# Nanobody edits against an eCIS core domain-containing protein

Target, an eCIS core domain-containing protein from Bacteroidota (possibly one domain of it): MKVRIKENSLLAKIAARKMKADKVAIVFGNTIHLHQTTRTEFLDNKEWVCHELKHVEQYKRNGFVVFICKYLFDWLKNGYYNNKFEVEARRSELEIEKIKTTEFI

Starting nanobody (VHH): QVQLQESGGGLVQAGGSLRLSCVASGRSISTDKMVWFRQAPGKERKFVAAIVDPFTRYAESVKGRFTISRDNAKNTVHLQMNSLKPEDTAVYYCHSYDTFNHESYWGKGTQVTVSS

Co-folded model of the target and the binder:
Amino acid sequence: MKVRIKENSLLAKIAARKMKADKVAIVFGNTIHLHQTTRTEFLDNKEWVCHELKHVEQYKRNGFVVFICKYLFDWLKNGYYNNKFEVEARRSELEIEKIKTTEFI
Amino acid sequence: QVQLQESGGGLVQAGGSLRLSCVASGRSISTDKMVWFRQAPGKERKFVAAIVDPFTRYAESVKGRFTISRDNAKNTVHLQMNSLKPEDTAVYYCHSYDTFNHESYWGKGTQVTVSS
């Protein structure tokens, strides 16, 4: 799987403000957008990388627009932590060895 | 200040049981990925078990013998260790990963010694 990383992303900065968070990684299609963390720092945090890679897979599985709609609907219904897509992403943090099959571009 | 404190280690004969506890202070661990690692003398720290609700995962060497569980009311994670073997002898470490702030915390470890 090929995944892009974008440092100092405006999209991630906006997300950080809305979430009232310092460091943010947010997935948009096949791109992981970073705010207040570098490519190297992010990639060293294997749990975080696996979490965001699951979101890339969710985009690919559902399609871009459909995934965003499903994510927001589930968020309204279950909240952020219990959102089914976030639950799935947390599960992938248990399997950090699977990062080896990803090419970061 | 976040601190993790392990307890429940000790000396036990092969076939016996121990229950390890990891109590957190300074923040809630209810949404964290919690992991038990162990380190035998002269060896690298190795994964034992993890929990990130509602999922659990175990190393193959401990499946069916060890159970990880969480008590959020007490801000505590447990490792129930049954059918202990001499190769389970190690220092057991509690590890938490904060999914919101992306920070990790380690306990100081508790010694488990299994005699033959």
């Amino acid at each position: 799987m090929k995944v892009r990383i974008k440092e100092n992303s405006l999209l991630a900065k906006i997300a950080a403000r809305k979430m009232k968070a310092d460091k943010v990684a947010i997935v948009f299609g096949n791109t992981i957008h970073l705010h207040q963390t570098t490519r190297t720092e992010f990639l060293d945090n294997k749990e975080w990388v696996c979490h965001e890679l699951k979101h890339v897979e969710q985009y690919k599985r559902n399609g871009f627009v459909v995934f965003i709609c499903k994510y927001l609907f589930d968020w309204l219904k279950n909240g952020y932590y219990n959102n089914k897509f976030e639950v799935e992403a947390r599960r992938s943090e248990l399997e950090i060895e699977k990062i080896k099959t990803t090419e970061f571009i | 200040q976040v601190q993790l404190q392990e307890s429940g280690g000790g000396l036990v004969q092969a076939g016996g049981s121990l229950r390890l506890s990891c109590v957190a202070s300074g923040r809630s661990i209810s949404t964290d990925k919690m992991v038990w690692f162990r380190q035998a003398p002269g060896k690298e720290r190795k994964f034992v078990a993890a929990i990130v609700d509602p999922f659990t995962r175990y190393a193959e060497s401990v499946k069916g013998r060890f159970t990880i569980s969480r008590d959020n009311a007490k801000n505590t994670v447990h490792l129930q260790m049954n059918s202990l073997k001499p190769e389970d002898t190690a220092v057991y470490y509690c590890h938490s990963y904060d999914t919101f702030n992306h920070e990790s915390y380690w306990g100081k470890g508790t010694q488990v010694t299994v005699s033959s």

The target site comprised Glu47, Trp48, Val87, Arg90, Arg91, Glu93, Leu94 and Ile96 in helices, and Lys23, Asn45, Tyr80 and Tyr81 in loops. All structures and binding changes here were predicted by a computational model, and none was observed in an experiment. Residues are numbered sequentially along each chain, without an antibody numbering scheme. Each step edited the nanobody and was compared with the running best, initially the starting design, which the model could not place reliably on the target.

Step 1. F55L replaced Phe55 in CDR2, whose contacts were unknown, with a smaller, non-aromatic side chain. The edit was predicted to impair binding. The nanobody still had no reliable placement, so contacts offered no explanation.

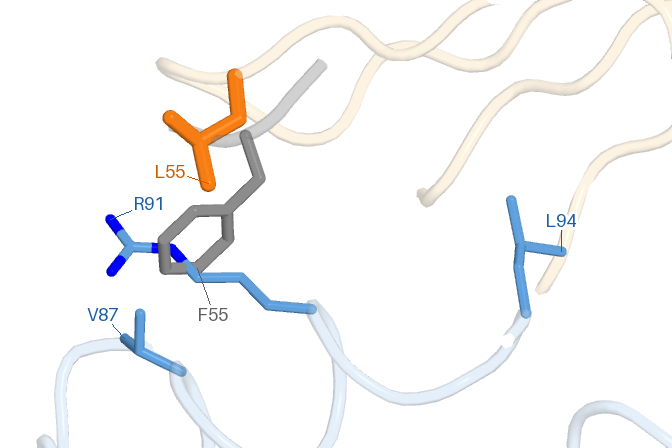
F55L near target Val87, Arg91 and Leu94, with the old side chain gray, the new one orange and target residues blue. Here and below, any dashes link polar atoms that lie close in one sampled model; a bond that most other predictions lack is treated as absent in the text.

Step 2. T31D/F55Y put an acid in CDR1 and added a hydroxyl to the Phe55 ring; neither old residue had assignable contacts. The variant was a poorer predicted binder. Its position remained uncertain, and the effects of the two edits could not be separated.

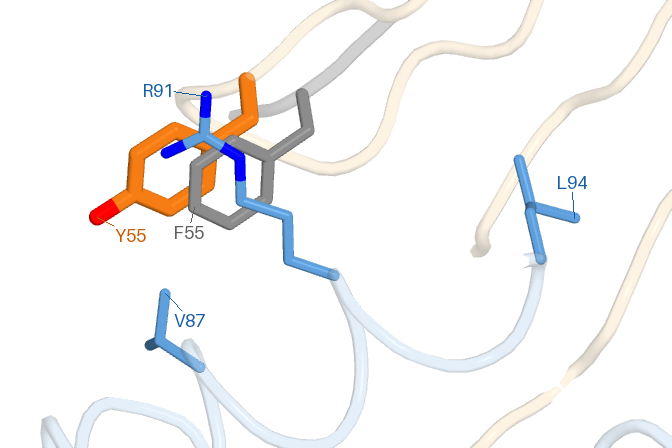
F55Y with target Val87, Arg91 and Leu94.

Step 3. H102V exchanged a CDR3 histidine, also without known partners, for a branched hydrophobic residue. It was predicted to be harmful. No dependable complex emerged to suggest why.

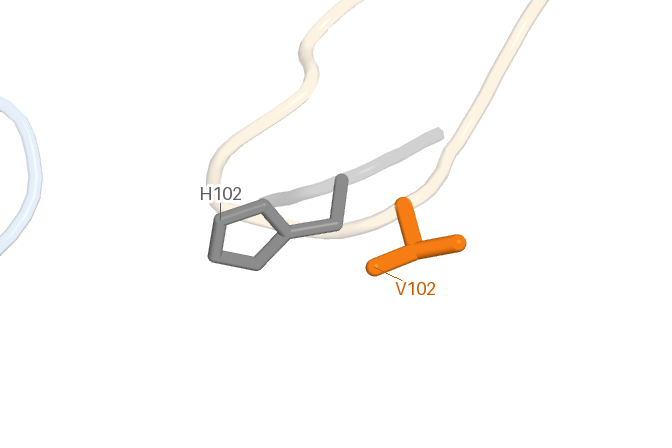
H102V, with the old binder laid onto the new pose and no target residue close enough to draw.

Step 4. R57L removed the positive charge of Arg57 in CDR2, whose contacts were likewise undefined. By the model, the variant was less likely to bind. It too lacked a settled pose, leaving the loss unexplained.

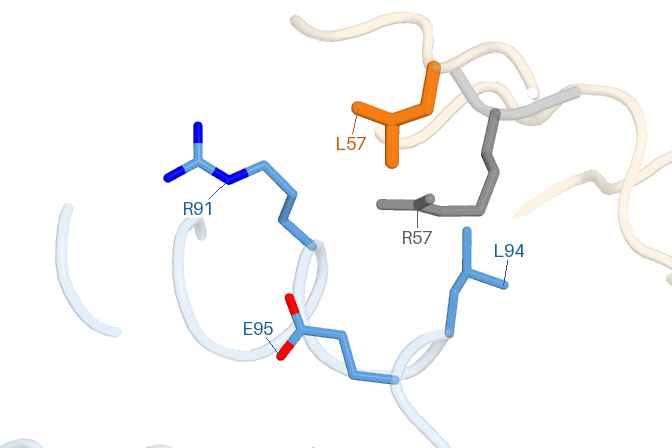
R57L with target Arg91, Leu94 and Glu95.

Step 5. S104H put an imidazole ring in place of Ser104 in CDR3, which had no established contacts. This was a large predicted gain, and the variant became the running best. The nanobody now had a credible pose, with His104 hydrogen-bonded to target Asn45. Histidine probably reached a partner that the short serine could not.

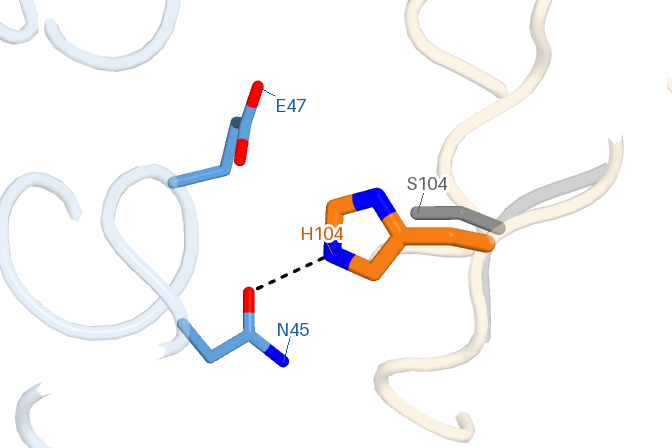
S104H with target Asn45 and Glu47.

Step 6. E103P replaced Glu103 in CDR3, which formed a salt bridge with target Lys23. The edit was predicted to impair binding greatly, and the model could no longer place the nanobody reliably. Proline removes the charge and the backbone NH and restricts the chain, so either the lost bridge or a distorted loop beside His104 could have been responsible.

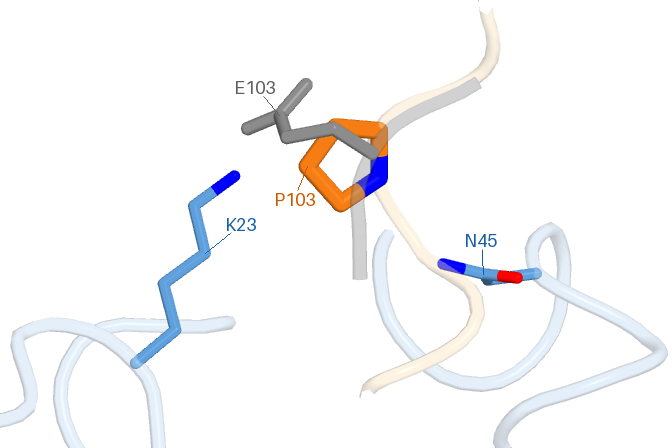
The E103P variant laid onto the earlier design's pose, with target Lys23 and Asn45.

Step 7. F55L was tried on the His104 background, where Phe55 lay against target Val87 and Arg91. The result was a predicted loss. Leu55 kept Arg91 but traded Val87 for Leu94. The broad ring probably covered Val87 and the aliphatic part of Arg91 better than leucine did.

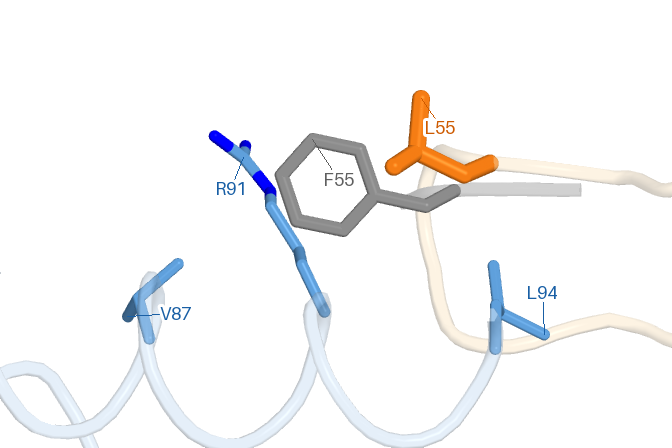
F55L with target Val87, Arg91 and Leu94.

Step 8. R57G removed a side chain that rested on target Leu94 and formed a salt bridge with Glu97; Arg57 also hydrogen-bonded to the Leu94 backbone. The edit was predicted to be harmless but no better, so it was not kept. Gly57 only grazed Leu94. The backbone of binder Asp53 gained a hydrogen bond to target Arg90, while binder Thr99 lost its bond to Glu93 and Phe100 left Tyr80. The arginine's contacts apparently added little overall, or the new bond compensated.

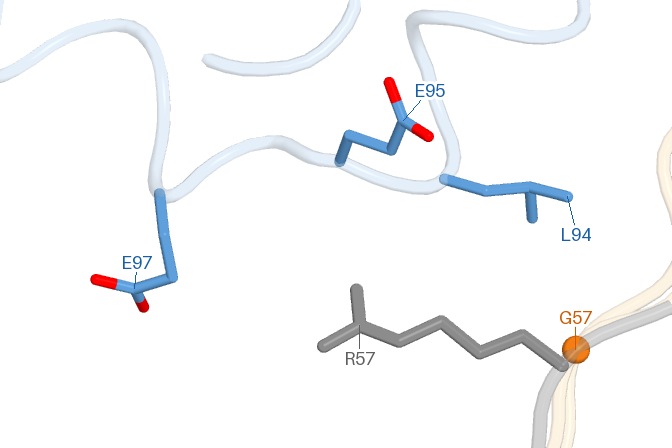
R57G with target Leu94, Glu95 and Glu97.

Step 9. P54E replaced Pro54 in CDR2, which had no persistent contact with the target. The variant was a much better predicted binder and became the running best. Glu54 made no lasting contact either, but its neighbor Asp53 gained a hydrogen bond to target Tyr81 and a salt bridge with Arg90, and binder Lys33 settled against Leu94. The benefit therefore looked indirect: removing proline may have freed the loop to position Asp53.

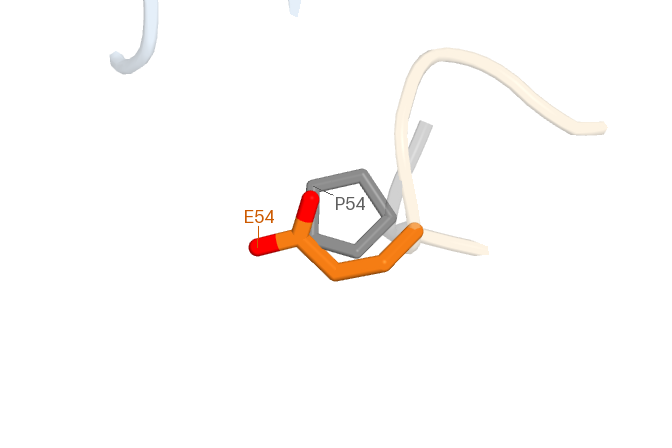
P54E, with no target residue close enough to draw.

Step 10. A50V/F100Y enlarged Ala50 in CDR2, which only brushed target Leu94, and added a hydroxyl to Phe100 in CDR3, which lay against Tyr80 and Tyr81. The pair caused a large predicted loss. Val50 packed against Leu94, Tyr100 kept both tyrosines and added packing and a hydrogen bond with Arg90, and binder Tyr97 reached Asn45. However, binder Lys33 and Arg57 lost their packing against Leu94, and Phe55 left Val87. The added bulk may have displaced those contacts, though neither edit could be blamed alone.

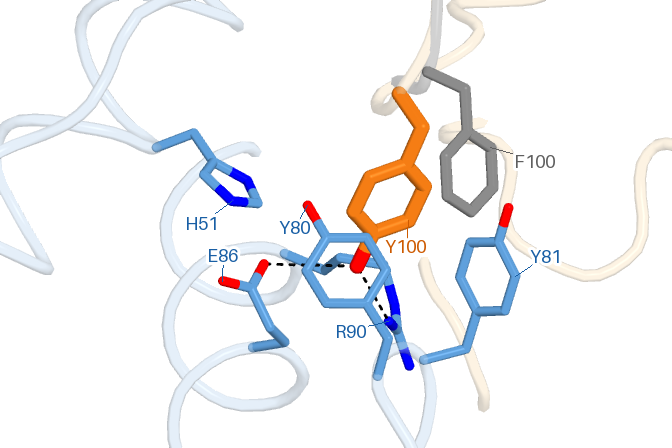
F100Y with target His51, Tyr80, Tyr81, Glu86 and Arg90.

Step 11. H104S restored serine in place of the histidine that hydrogen-bonded to target Asn45. The reversion was predicted to impair binding. Ser104 held no consistent contact, binder Lys33 left Leu94, and binder Tyr97 left Trp48 and Glu93. This agreed with step 5 and suggested that His104 helped seat other parts of the interface.

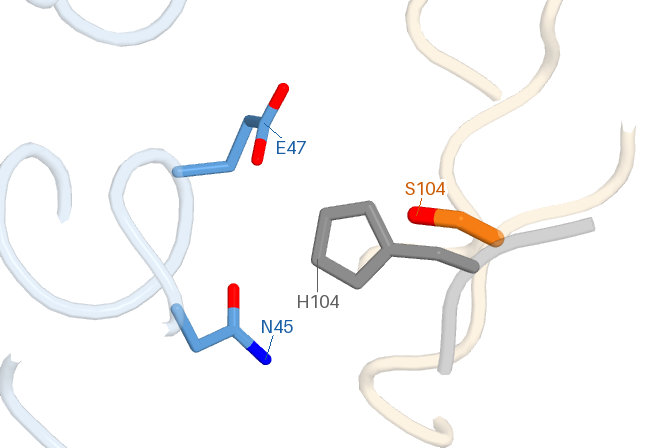
H104S with target Asn45 and Glu47.

Step 12. R57N/T99R changed Arg57, which contacted target Leu94 and Glu97 as before, and Thr99 in CDR3, which hydrogen-bonded to Glu93. Together the edits were predicted to improve binding, and both entered the running best. Asn57 kept the Leu94 packing and backbone hydrogen bond without the Glu97 salt bridge. Arg99 formed a salt bridge with Glu93 and lay against target Arg90 despite their like charges. Binder Tyr97 shifted from Trp48 and Glu93 to Asn45, and Lys33 left Leu94. The new salt bridge plausibly outweighed the repulsion, but neither edit was tested alone.

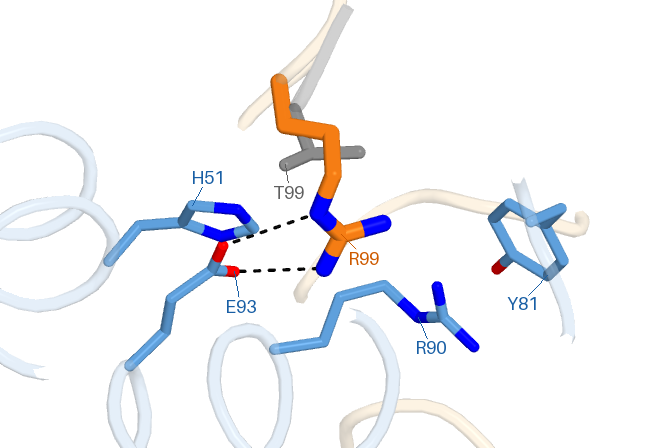
T99R with target His51, Tyr81, Arg90 and Glu93.

Step 13. A50M/H102L replaced Ala50, at the fringe of target Leu94, and His102, which rested on Trp48 and hydrogen-bonded through its backbone to Asn45. By the model, this variant was far less likely to bind. It had no trustworthy pose. Crowding by methionine or loss of the histidine ring against Trp48 could each have contributed.

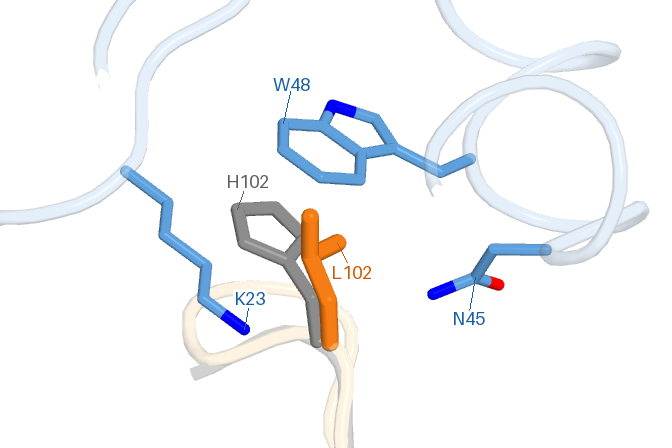
H102L, with the variant laid onto the earlier design's pose beside target Lys23, Asn45 and Trp48.

Step 14. Y97H put a smaller, more polar ring at Tyr97 in CDR3, which packed against target Asn45 and Glu47. The edit was predicted to be very harmful. His97 stayed against Glu47 and hydrogen-bonded to Asn45, while binder Phe100 lost Tyr81. The new bond apparently did not replace the larger ring's packing, and CDR3 may have shifted.

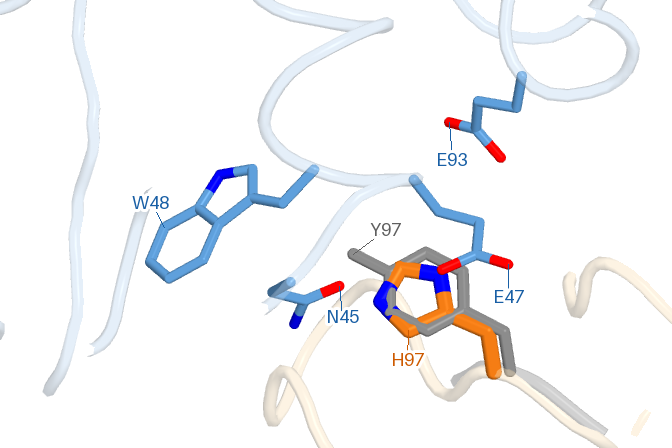
Y97H with target Asn45, Glu47, Trp48 and Glu93.

Step 15. A50L alone enlarged Ala50, which made only marginal contact with target Leu94. The variant was a much poorer predicted binder, and its placement became unreliable. All three larger residues tried here had now accompanied large predicted losses, suggesting little spare room, although only leucine was tested by itself.

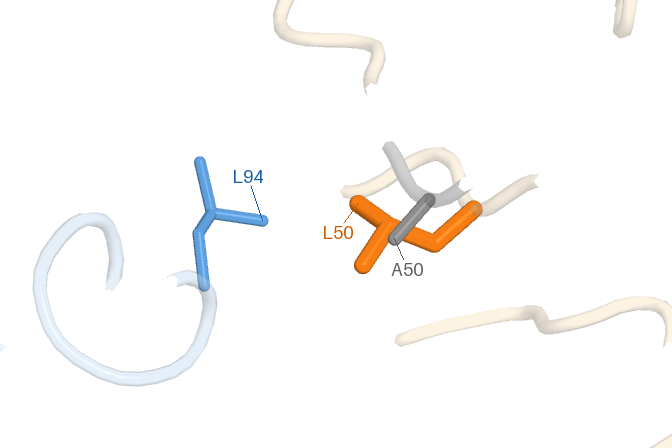
A50L with target Leu94.

Step 16. D53N neutralized Asp53, which hydrogen-bonded to target Tyr81 and formed a salt bridge with Arg90. A large predicted loss followed. Asn53 hydrogen-bonded to both residues, and binder Tyr97 regained Trp48, but the salt bridge was gone. Because the two side chains are nearly the same shape, the negative charge was probably what mattered.

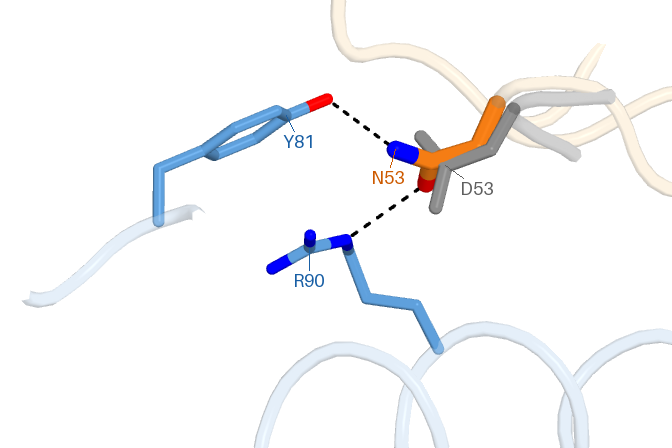
D53N with target Tyr81 and Arg90.

Step 17. N57W/Y97F put a bulky ring at Asn57, which packed against target Leu94 and bonded to its backbone, and removed the hydroxyl from Tyr97, which lay against Asn45 and Glu47. The pair was predicted to impair binding severely, and no reliable pose remained. Tryptophan may have crowded Leu94, or the hydroxyl may have mattered among its polar neighbors; the effects were not separable.

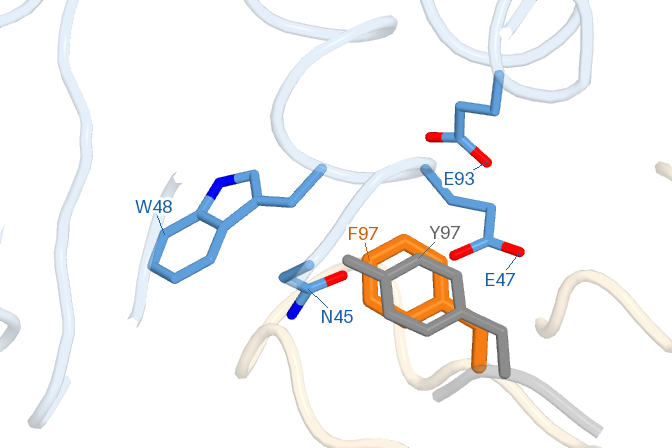
Y97F with target Asn45, Glu47, Trp48 and Glu93.

The overall best came from step 12 and carried P54E/R57N/T99R/S104H. It was a far better predicted binder than the start, with a confidently modelled interface.

Final nanobody: QVQLQESGGGLVQAGGSLRLSCVASGRSISTDKMVWFRQAPGKERKFVAAIVDEFTNYAESVKGRFTISRDNAKNTVHLQMNSLKPEDTAVYYCHSYDRFNHEHYWGKGTQVTVSS

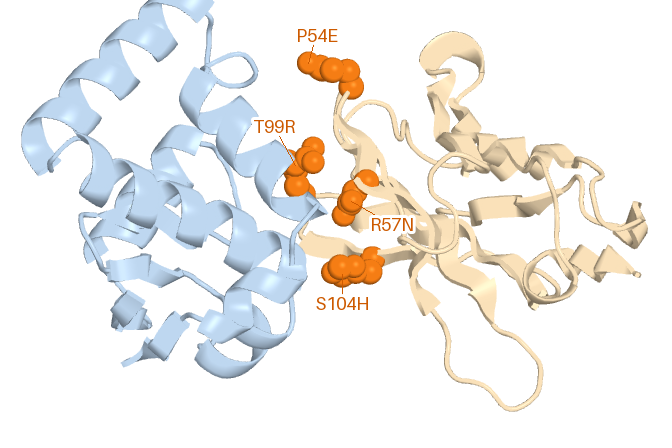
The final complex, with the target pale blue, the binder pale orange and the side chains that differ from the start as orange spheres.

The predictions favored a binder that engaged the target's Tyr81 and Arg90–Leu94 region together with its Asn45–Trp48 patch. In the first region, the clearest preference was an acid at binder position 53, paired with Arg90 and Tyr81 and accompanied by glutamate instead of proline at 54. Phenylalanine at 55 covered Val87 and Arg91. Arg99 paired with Glu93 and Asn57 bonded to the Leu94 backbone, though these were favored only as a pair and position 57 tolerated glycine. Binder Val52 packed against Arg90 and Leu94, Thr31 and Phe100 met Tyr81, and Lys33 linked Glu47 to the Glu93 backbone, but none of these was varied alone.

At the second patch, the predictions favored ring side chains with polar groups: His104 for a hydrogen bond to Asn45, Tyr97 against Asn45 and Glu47, and, less certainly, His102 against Trp48. They disfavored enlarging Ala50, neutralizing Asp53, placing proline at 103, and replacing Phe55 with leucine or Tyr97 with histidine. New hydrogen bonds did not ensure a predicted gain when they came with the loss of a salt bridge or of established packing.